Student: The target is a single-stranded DNA-binding protein from Vibrionaceae, and the site mixes exposed strands and loops, with oily side chains among charged ones. How can a minibinder cover the oily parts while giving partners to the polar groups it takes out of water?

The target sequence: MKNELLIEIFKENEVIDVFEGISQKNNKPFRMLSQIGYAHVGGKFPKEFKIPLQDGQPFWPAGKYLLGMNSLVVGMRGDLEIGREMFLIPANEHSPKS

The starting binder, 94 residues long: DEEFTDREADRAARILRLFYPDLYAEALEELSPEELARMSRKELASFVLEAFFNDLAGEVVVRFGDGREVVIADPKRKKRRLAEWLLRAKGADD

Structure prediction before any mutation:
Amino acid sequence: MKNELLIEIFKENEVIDVFEGISQKNNKPFRMLSQIGYAHVGGKFPKEFKIPLQDGQPFWPAGKYLLGMNSLVVGMRGDLEIGREMFLIPANEHSPKS
Amino acid sequence: DEEFTDREADRAARILRLFYPDLYAEALEELSPEELARMSRKELASFVLEAFFNDLAGEVVVRFGDGREVVIADPKRKKRRLAEWLLRAKGADD
Repeated sequence: MKNELLIEIFKENEVIDVFEGISQKNNKPFRMLSQIGYAHVGGKFPKEFKIPLQDGQPFWPAGKYLLGMNSLVVGMRGDLEIGREMFLIPANEHSPKS
Repeated sequence: DEEFTDREADRAARILRLFYPDLYAEALEELSPEELARMSRKELASFVLEAFFNDLAGEVVVRFGDGREVVIADPKRKKRRLAEWLLRAKGADD
């Protein structure tokens, strides 16, 4: 197993799921956009998870990706966390030399 | 009953943190630093999830990429139904 987080997106995952509601606090609509991906986190099989998408962001094409380091942030308690935006780097044919 | 397991609440809270971060941040601002520091993961998850349900006005619509659509007409009264989408309790592919 390599020292990288490999994320796979399949052809059937080239879609966007939308959750819509209206905030009572400001009476404005909100939307949560997601795309399903699969993370290779050490088990025999990859694990399904939701990839956050920003308004206007196209879905990620099917393929294999590495998690870009700028996807990580330091939380309020000093914890390393995934930030609001995920940045995926195509993992095509390349060695993980960096 | 309609209570969420620790795992369900934790998953829902993580989803809200990533996908509705403004609400997540506002909910946490109501806690003192002392309260936040001493809350368990379960307590924090439940607090955030309740804040989310309390912020809903009217119906919620879920549109899946395959064309399916689910409408939850009274989300404050049917919290489990709304949470099922958040948690994807019915399938690994959702």

Tutor: We can judge mutation by mutation, bearing in mind that every structure and binding effect here comes from a prediction model, not a measurement. Initially, a binder strand pairs with the target's backbone around Val18 to Ile22, while helices and loops cover the surface nearby. Each variant is made from the running best and compared with it.

Student: What does Leu56Ala + Glu59Gln + Leu82Arg do to the starting binder?

Tutor: Predicted affinity decreases sharply, and no reliable complex emerges. Binder Leu56 rests against target Phe30 and binder Leu82 against target Phe19, while Glu59 only skims the target. Shrinking one leucine and charging the other plausibly spoils the cover over those rings, though their effects cannot be separated.

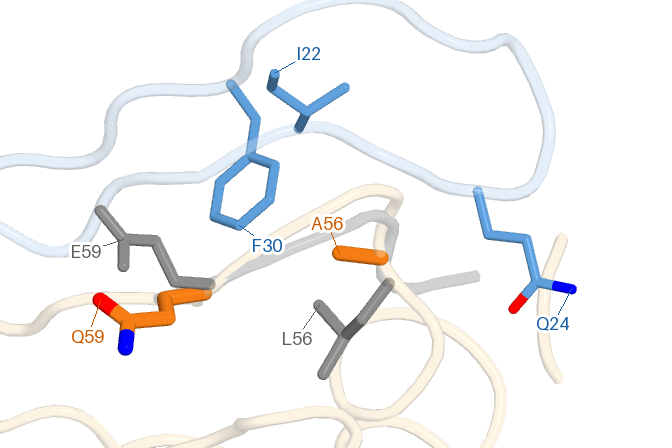
Leu56Ala and Glu59Gln near target Ile22, Gln24 and Phe30, with old side chains gray, new ones orange and target residues blue. Here and below, any dashes link polar atoms that lie close in one sampled model; a bond that most other predictions lack is treated as absent in the text.

Student: And Arg17Lys, in the first helix?

Tutor: It ranks lower, with an uncertain binding pose. Binder Arg17 has no lasting target contact and lysine keeps the positive charge, so the contacts leave this unexplained.

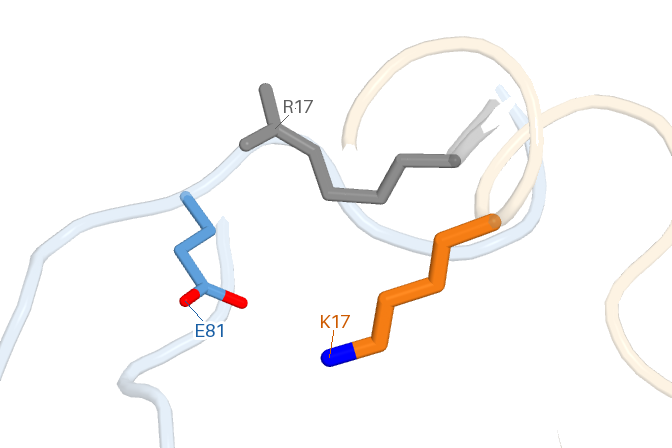
Arg17Lys with target Glu81.

Student: How about Leu86Glu, in the fifth helix?

Tutor: It is predicted to diminish binding greatly, and the binder cannot be placed with confidence. Its Leu86 only brushes target Met32 and Lys50. A carboxylate may be costly in these partly oily surroundings, or may unsettle the binder's own packing.

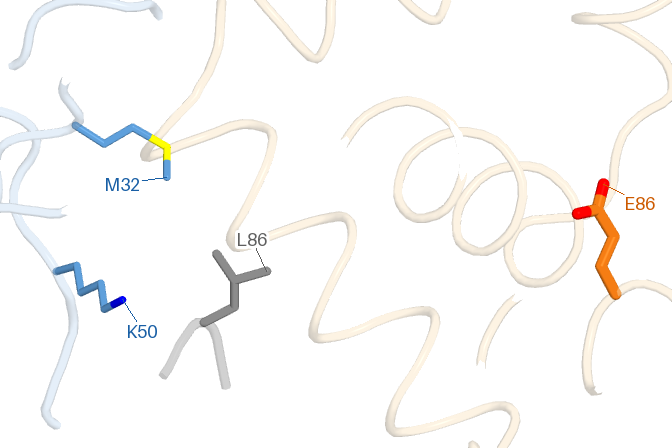
Leu86Glu, overlaid on the earlier pose, with target Met32 and Lys50.

Student: What happens with Leu36Ala, in the third helix?

Tutor: Predicted affinity decreases. Binder Leu36 lies against target Arg77 and hydrogen-bonds to it through its backbone, whereas alanine hardly reaches it. Elsewhere, binder Asp55 gains contact with target Lys25, but binder Phe19 loses target Ile51 and binder Lys76 loses its bond to target Gln24. The leucine may help seat the binder.

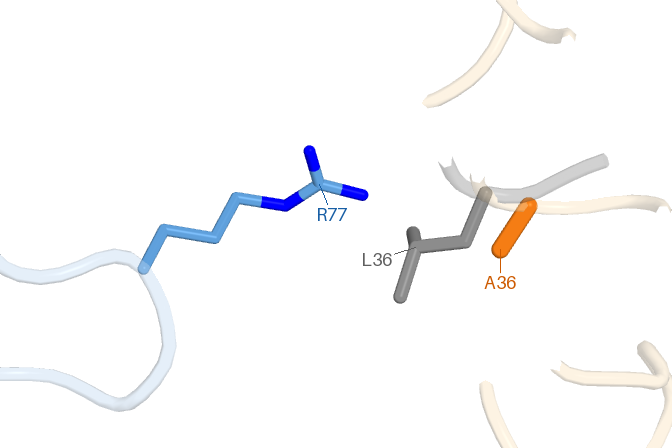
Leu36Ala beside target Arg77, with the old binder overlaid on the new pose.

Student: What about Asp55Asn + Val60Asp + Gly65Phe?

Tutor: That ranks far lower and has no dependable pose. Binder Asp55 hydrogen-bonds to target Ser23 and the backbone of Gln24 and Lys25. Binder Val60 touches target Phe19, and the Gly65 backbone bonds to target Asp17. Neutralizing the aspartate, putting charge beside the ring or stiffening the glycine loop could each hurt.

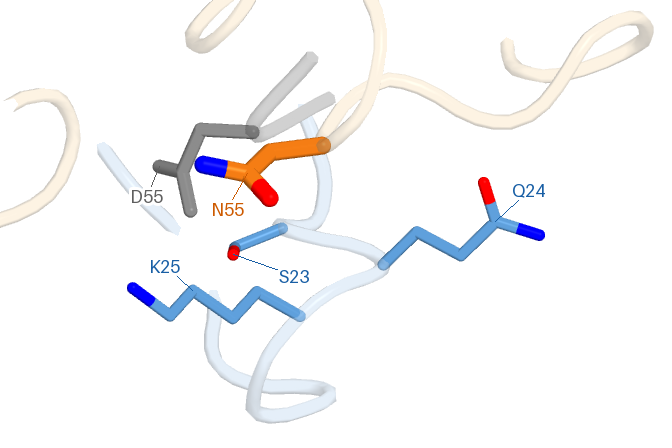
Asp55Asn with target Ser23, Gln24 and Lys25.

Student: And Val60Lys + Lys76Thr + Asp93Tyr?

Tutor: Predicted affinity decreases steeply, leaving the pose unresolved. Binder Lys76 had a hydrogen bond to target Gln24, and Asp93 no stable contact. Both variants that charge position 60 fare badly, suggesting that target Phe19 prefers a nonpolar neighbor, but neither isolates that change.

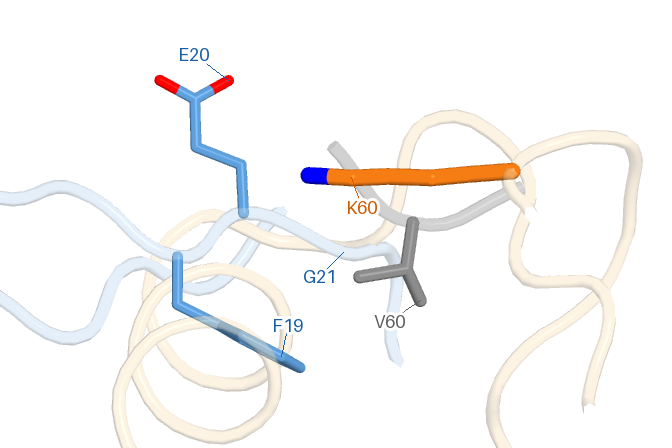
Val60Lys, overlaid on the earlier pose, with target Phe19, Glu20 and Gly21.

Student: How does Asp55Asn + Gly65Phe + Trp85Phe + Arg88Asn fare?

Tutor: It ranks much lower, without a trustworthy complex. Besides repeating the changes at 55 and 65, it shrinks binder Trp85, which leans on target Phe19, and removes the charge with which binder Arg88 pairs with target Asp17. No single cause stands out. The starting binder remains the running best.

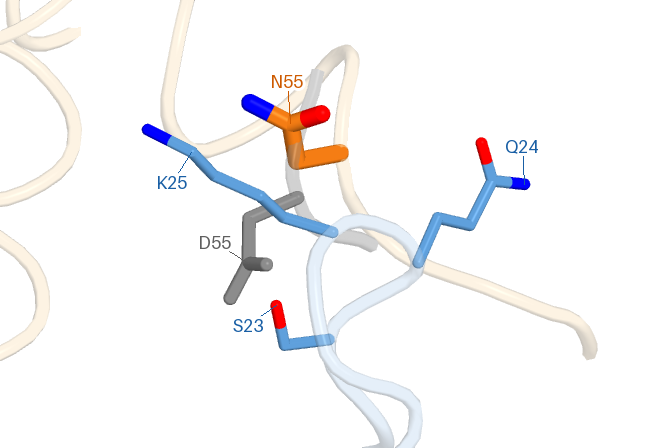
Asp55Asn beside target Ser23, Gln24 and Lys25.

Student: What of Arg17Lys + Ala57Lys + Val61Ile + Trp85His?

Tutor: The set is predicted to boost binding and becomes the running best. Binder Lys57 keeps alanine's backbone pairing with target Ile22 and reaches farther, hydrogen-bonding to Asn27. Binder Lys17 forms a salt bridge with target Glu81, and Ile61 preserves the backbone pairing with target Glu20. Binder His85 only grazes target Phe19, but neighboring Leu86 now contacts that ring and bonds through its backbone to target Lys50. The new polar contacts may help, yet Arg17Lys alone ranked lower, so context matters and credit cannot be assigned.

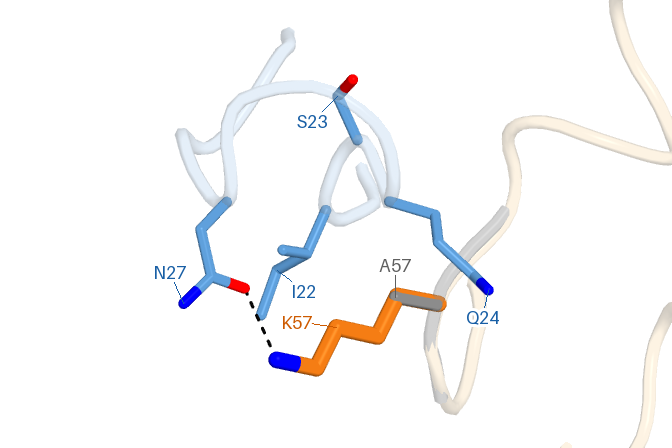
Ala57Lys with target Ile22, Ser23, Gln24 and Asn27.

Student: Now Leu28Phe, in the second helix?

Tutor: Predicted affinity is essentially unchanged, so leucine stays. The phenylalanine reaches target Met76, which leucine did not, binder Glu26 pairs with target Lys25, and the backbone at binder positions 90 and 91 bonds to target Glu48. Extra contacts do not always raise the ranking.

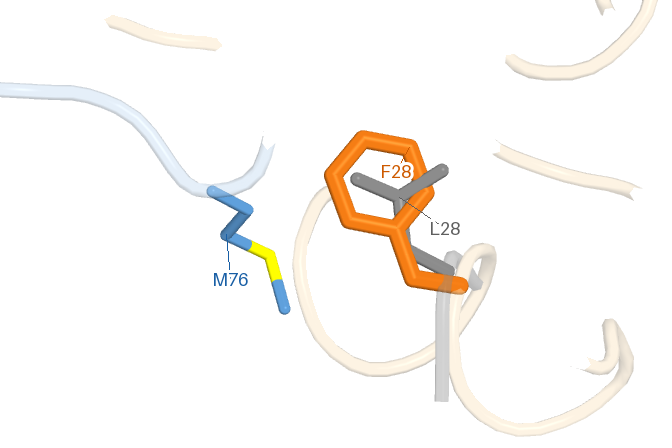
Leu28Phe with target Met76.

Student: What does Phe19Tyr + Leu56Ile + Asp66Ser + Leu86Met do?

Tutor: It ranks lower. The binder's own Phe19 touches target Met32, Leu33, Ser34, Lys50, Ile51 and Pro52; tyrosine retains only Met32 and Pro52. Binder Ile56 and Met86 keep their predecessors' contacts, and position 66 stays clear of the target. A poorly accommodated hydroxyl is a reasonable suspect, though unproven.

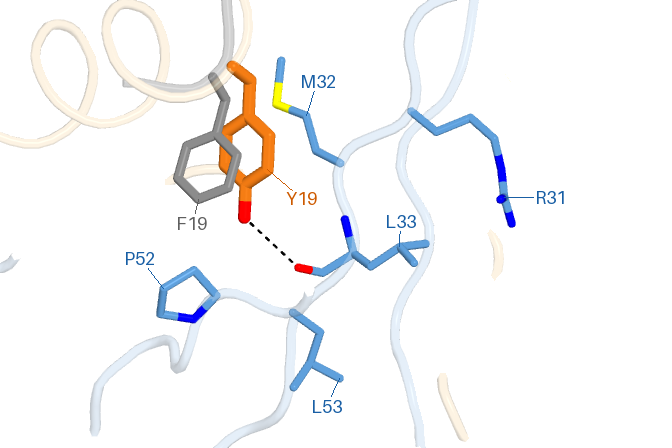
Phe19Tyr near target Met32, Leu33 and Pro52, with the old binder overlaid on the new pose.

Student: And Lys90Met, in the fifth helix?

Tutor: Predicted affinity increases, making this the running best. Binder Lys90 had no persistent contact, but methionine settles against target Asp17, Val18, Phe19, Met32, Leu33 and Ser34. A flexible, uncharged chain probably fits where burying lysine's charge would be expensive. Binder Phe52 also gains target Met32, and the Ala89 backbone bonds to target Ser34 and Lys50 as Leu86 gives up its Lys50 bond.

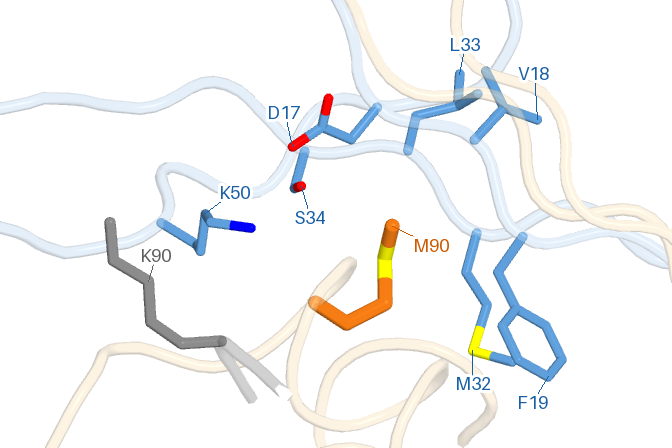
Lys90Met with target Asp17, Val18, Phe19, Met32, Leu33, Ser34 and Lys50, with the old binder overlaid on the new pose.

Student: What about Val62Ile, in the binder's strand?

Tutor: It ranks about level, and valine is retained. Both branched hydrophobic side chains contact target Phe19, so the extra carbon apparently adds little.

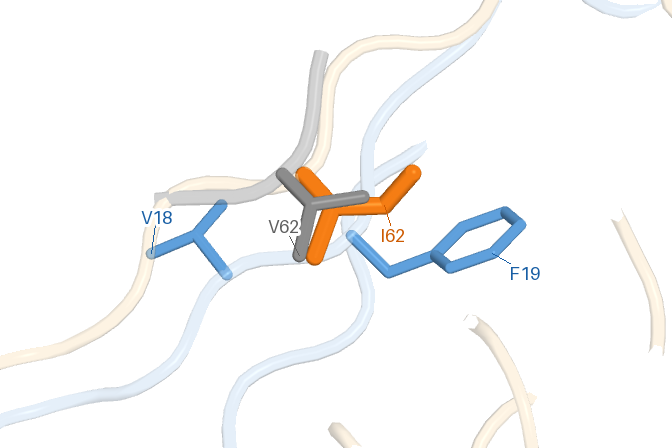
Val62Ile with target Val18 and Phe19.

Student: And Phe19Tyr + Lys57Gln + Leu86Ala?

Tutor: Together they are predicted to diminish binding severely, with no credible pose. The hydroxyl returns near target Met32 and Pro52, the lysine bonding to target Asn27 is replaced, and binder Leu86, now against target Phe19 and Met32, is cut short. Lost hydrophobic cover could contribute, but the blame cannot be divided.

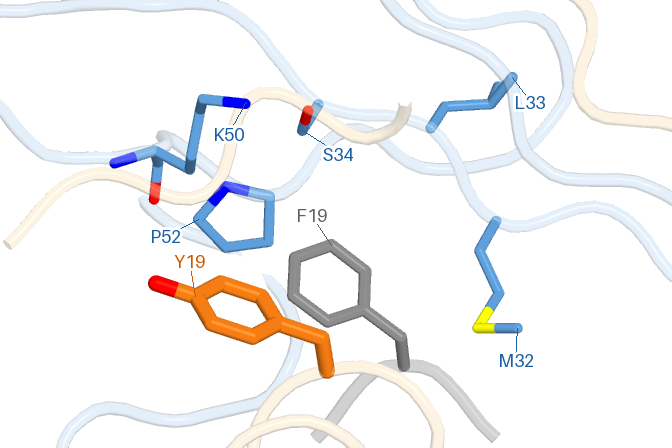
Phe19Tyr, overlaid on the earlier pose, with target Met32, Leu33, Ser34, Lys50 and Pro52.

Student: How does Ala92Pro, in the binder's tail, compare?

Tutor: Predicted affinity hardly moves, so it is not carried forward. Alanine rests on target Phe49, while proline only brushes Glu48, Phe49 and Lys50. That contact seems to matter little.

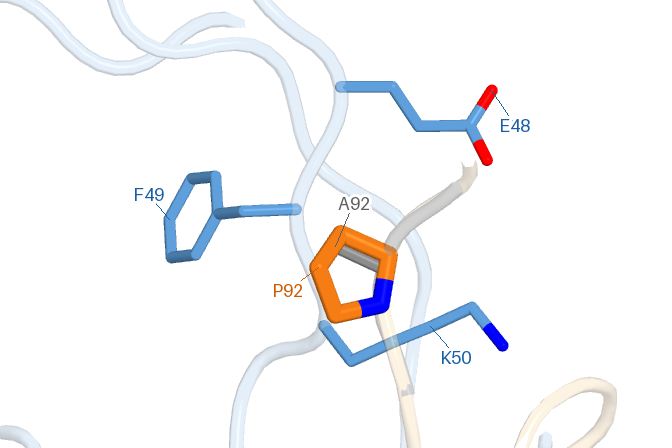
Ala92Pro with target Glu48, Phe49 and Lys50.

Student: What happens with Pro21Val + Leu82Arg + Leu86Val + Ala89Gly?

Tutor: It ranks far lower, and the complex is uncertain. Binder Pro21 lay against target Arg84, both leucines touched target Phe19, and the Ala89 backbone bonded to target Ser34 and Lys50. Added charge, a smaller side chain and a helix-loosening glycine might together disrupt the fifth helix's fit.

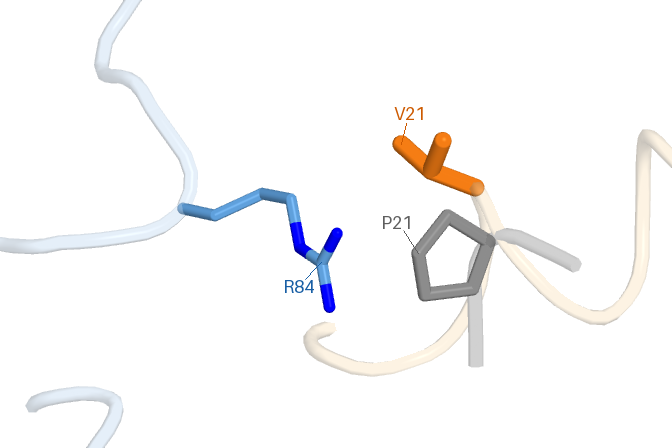
Pro21Val, overlaid on the earlier pose, with target Arg84.

Student: And Tyr20Leu + Lys76Arg + Asp93Pro?

Tutor: This ranks higher and becomes the running best. Binder Leu20 keeps tyrosine's contacts with target Phe30 and Met32. Binder Asp93 sat close to the like-charged target Glu48, whereas proline nestles against it. Binder Arg76 loses lysine's hydrogen bond to target Gln24. Elsewhere, binder Arg63 gains target Val18, while binder Phe19 and Phe52 lose target Ser34 and Met32, respectively. Relieved repulsion is an appealing explanation, but it is not isolated.

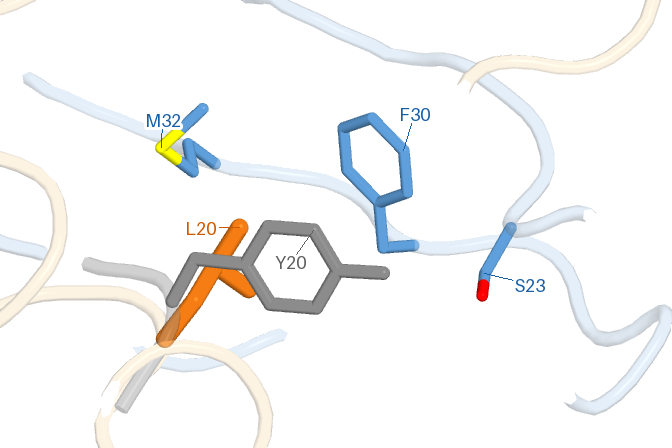
Tyr20Leu with target Ser23, Phe30 and Met32.

Student: What about Pro33Asp, in the third helix?

Tutor: The ranking is much the same, and proline stays. Neither residue holds a target contact, which fits the lack of effect.

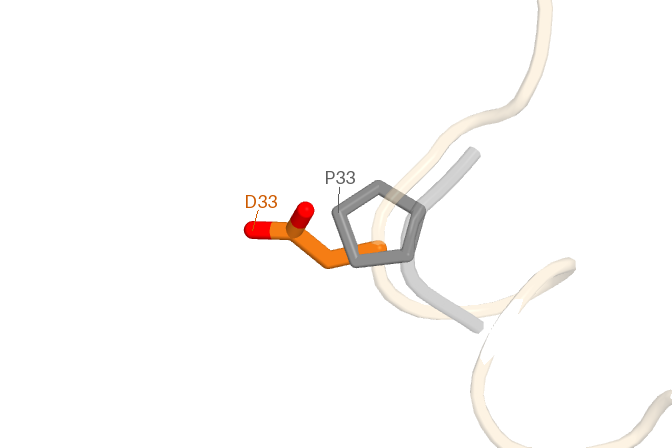
Pro33Asp, with no target residue near enough to draw.

Student: And Leu18Thr, in the first helix?

Tutor: It is predicted to leave binding about unchanged and is not kept. Threonine touches target Pro52 as leucine does, and binder Phe19 regains target Ser34. This spot seems to tolerate a smaller, more polar residue.

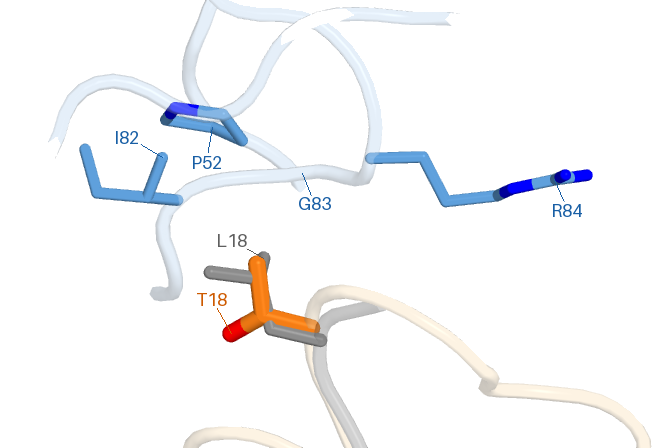
Leu18Thr with target Pro52, Ile82, Gly83 and Arg84.

Student: Which design comes out on top?

Tutor: The one carrying Arg17Lys + Tyr20Leu + Ala57Lys + Val61Ile + Lys76Arg + Trp85His + Lys90Met + Asp93Pro. It ranks far higher than the start and has a confidently predicted interface.

Its sequence: DEEFTDREADRAARILKLFLPDLYAEALEELSPEELARMSRKELASFVLEAFFNDLKGEVIVRFGDGREVVIADPRRKKRRLAEHLLRAMGAPD

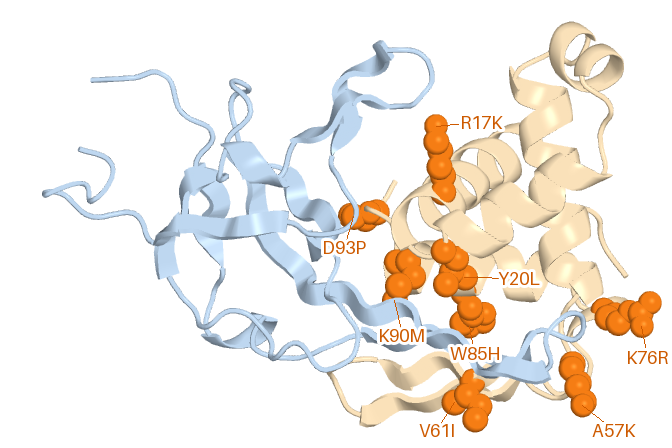
The whole final complex, with the target pale blue, the binder pale orange and side chains that differ from the start as orange spheres.

Student: So what does this target want from a binder?

Tutor: The predictions favor nonpolar cover over target Phe19, Phe30 and Met32. Binder Phe52, Val60, Val62, Leu86 and Met90 surround target Phe19; Leu20 and Leu56 meet target Phe30; and the binder's Phe19 spans target Met32 and Pro52. Methionine at 90 is the one improvement traced to a single mutation.

Around that core, they favor satisfied polar groups: backbone pairing from binder 57, 61 and 63 to target Ile22, Glu20 and Val18, Asp55 bonding to the target's Ser23 to Lys25 stretch, and a long polar reach from Lys57 to target Asn27. Positive side chains at binder 17 and 63 meet target Glu81 and Glu20, and an uncharged residue at 93 suits target Glu48.

They disfavor glutamate at binder 86 and trimming Leu36. Less certainly, since these changes came with others, they argue against charge at 60 or 82, tyrosine at 19, smaller side chains at 86, and the pairing of Asp55Asn with Gly65Phe.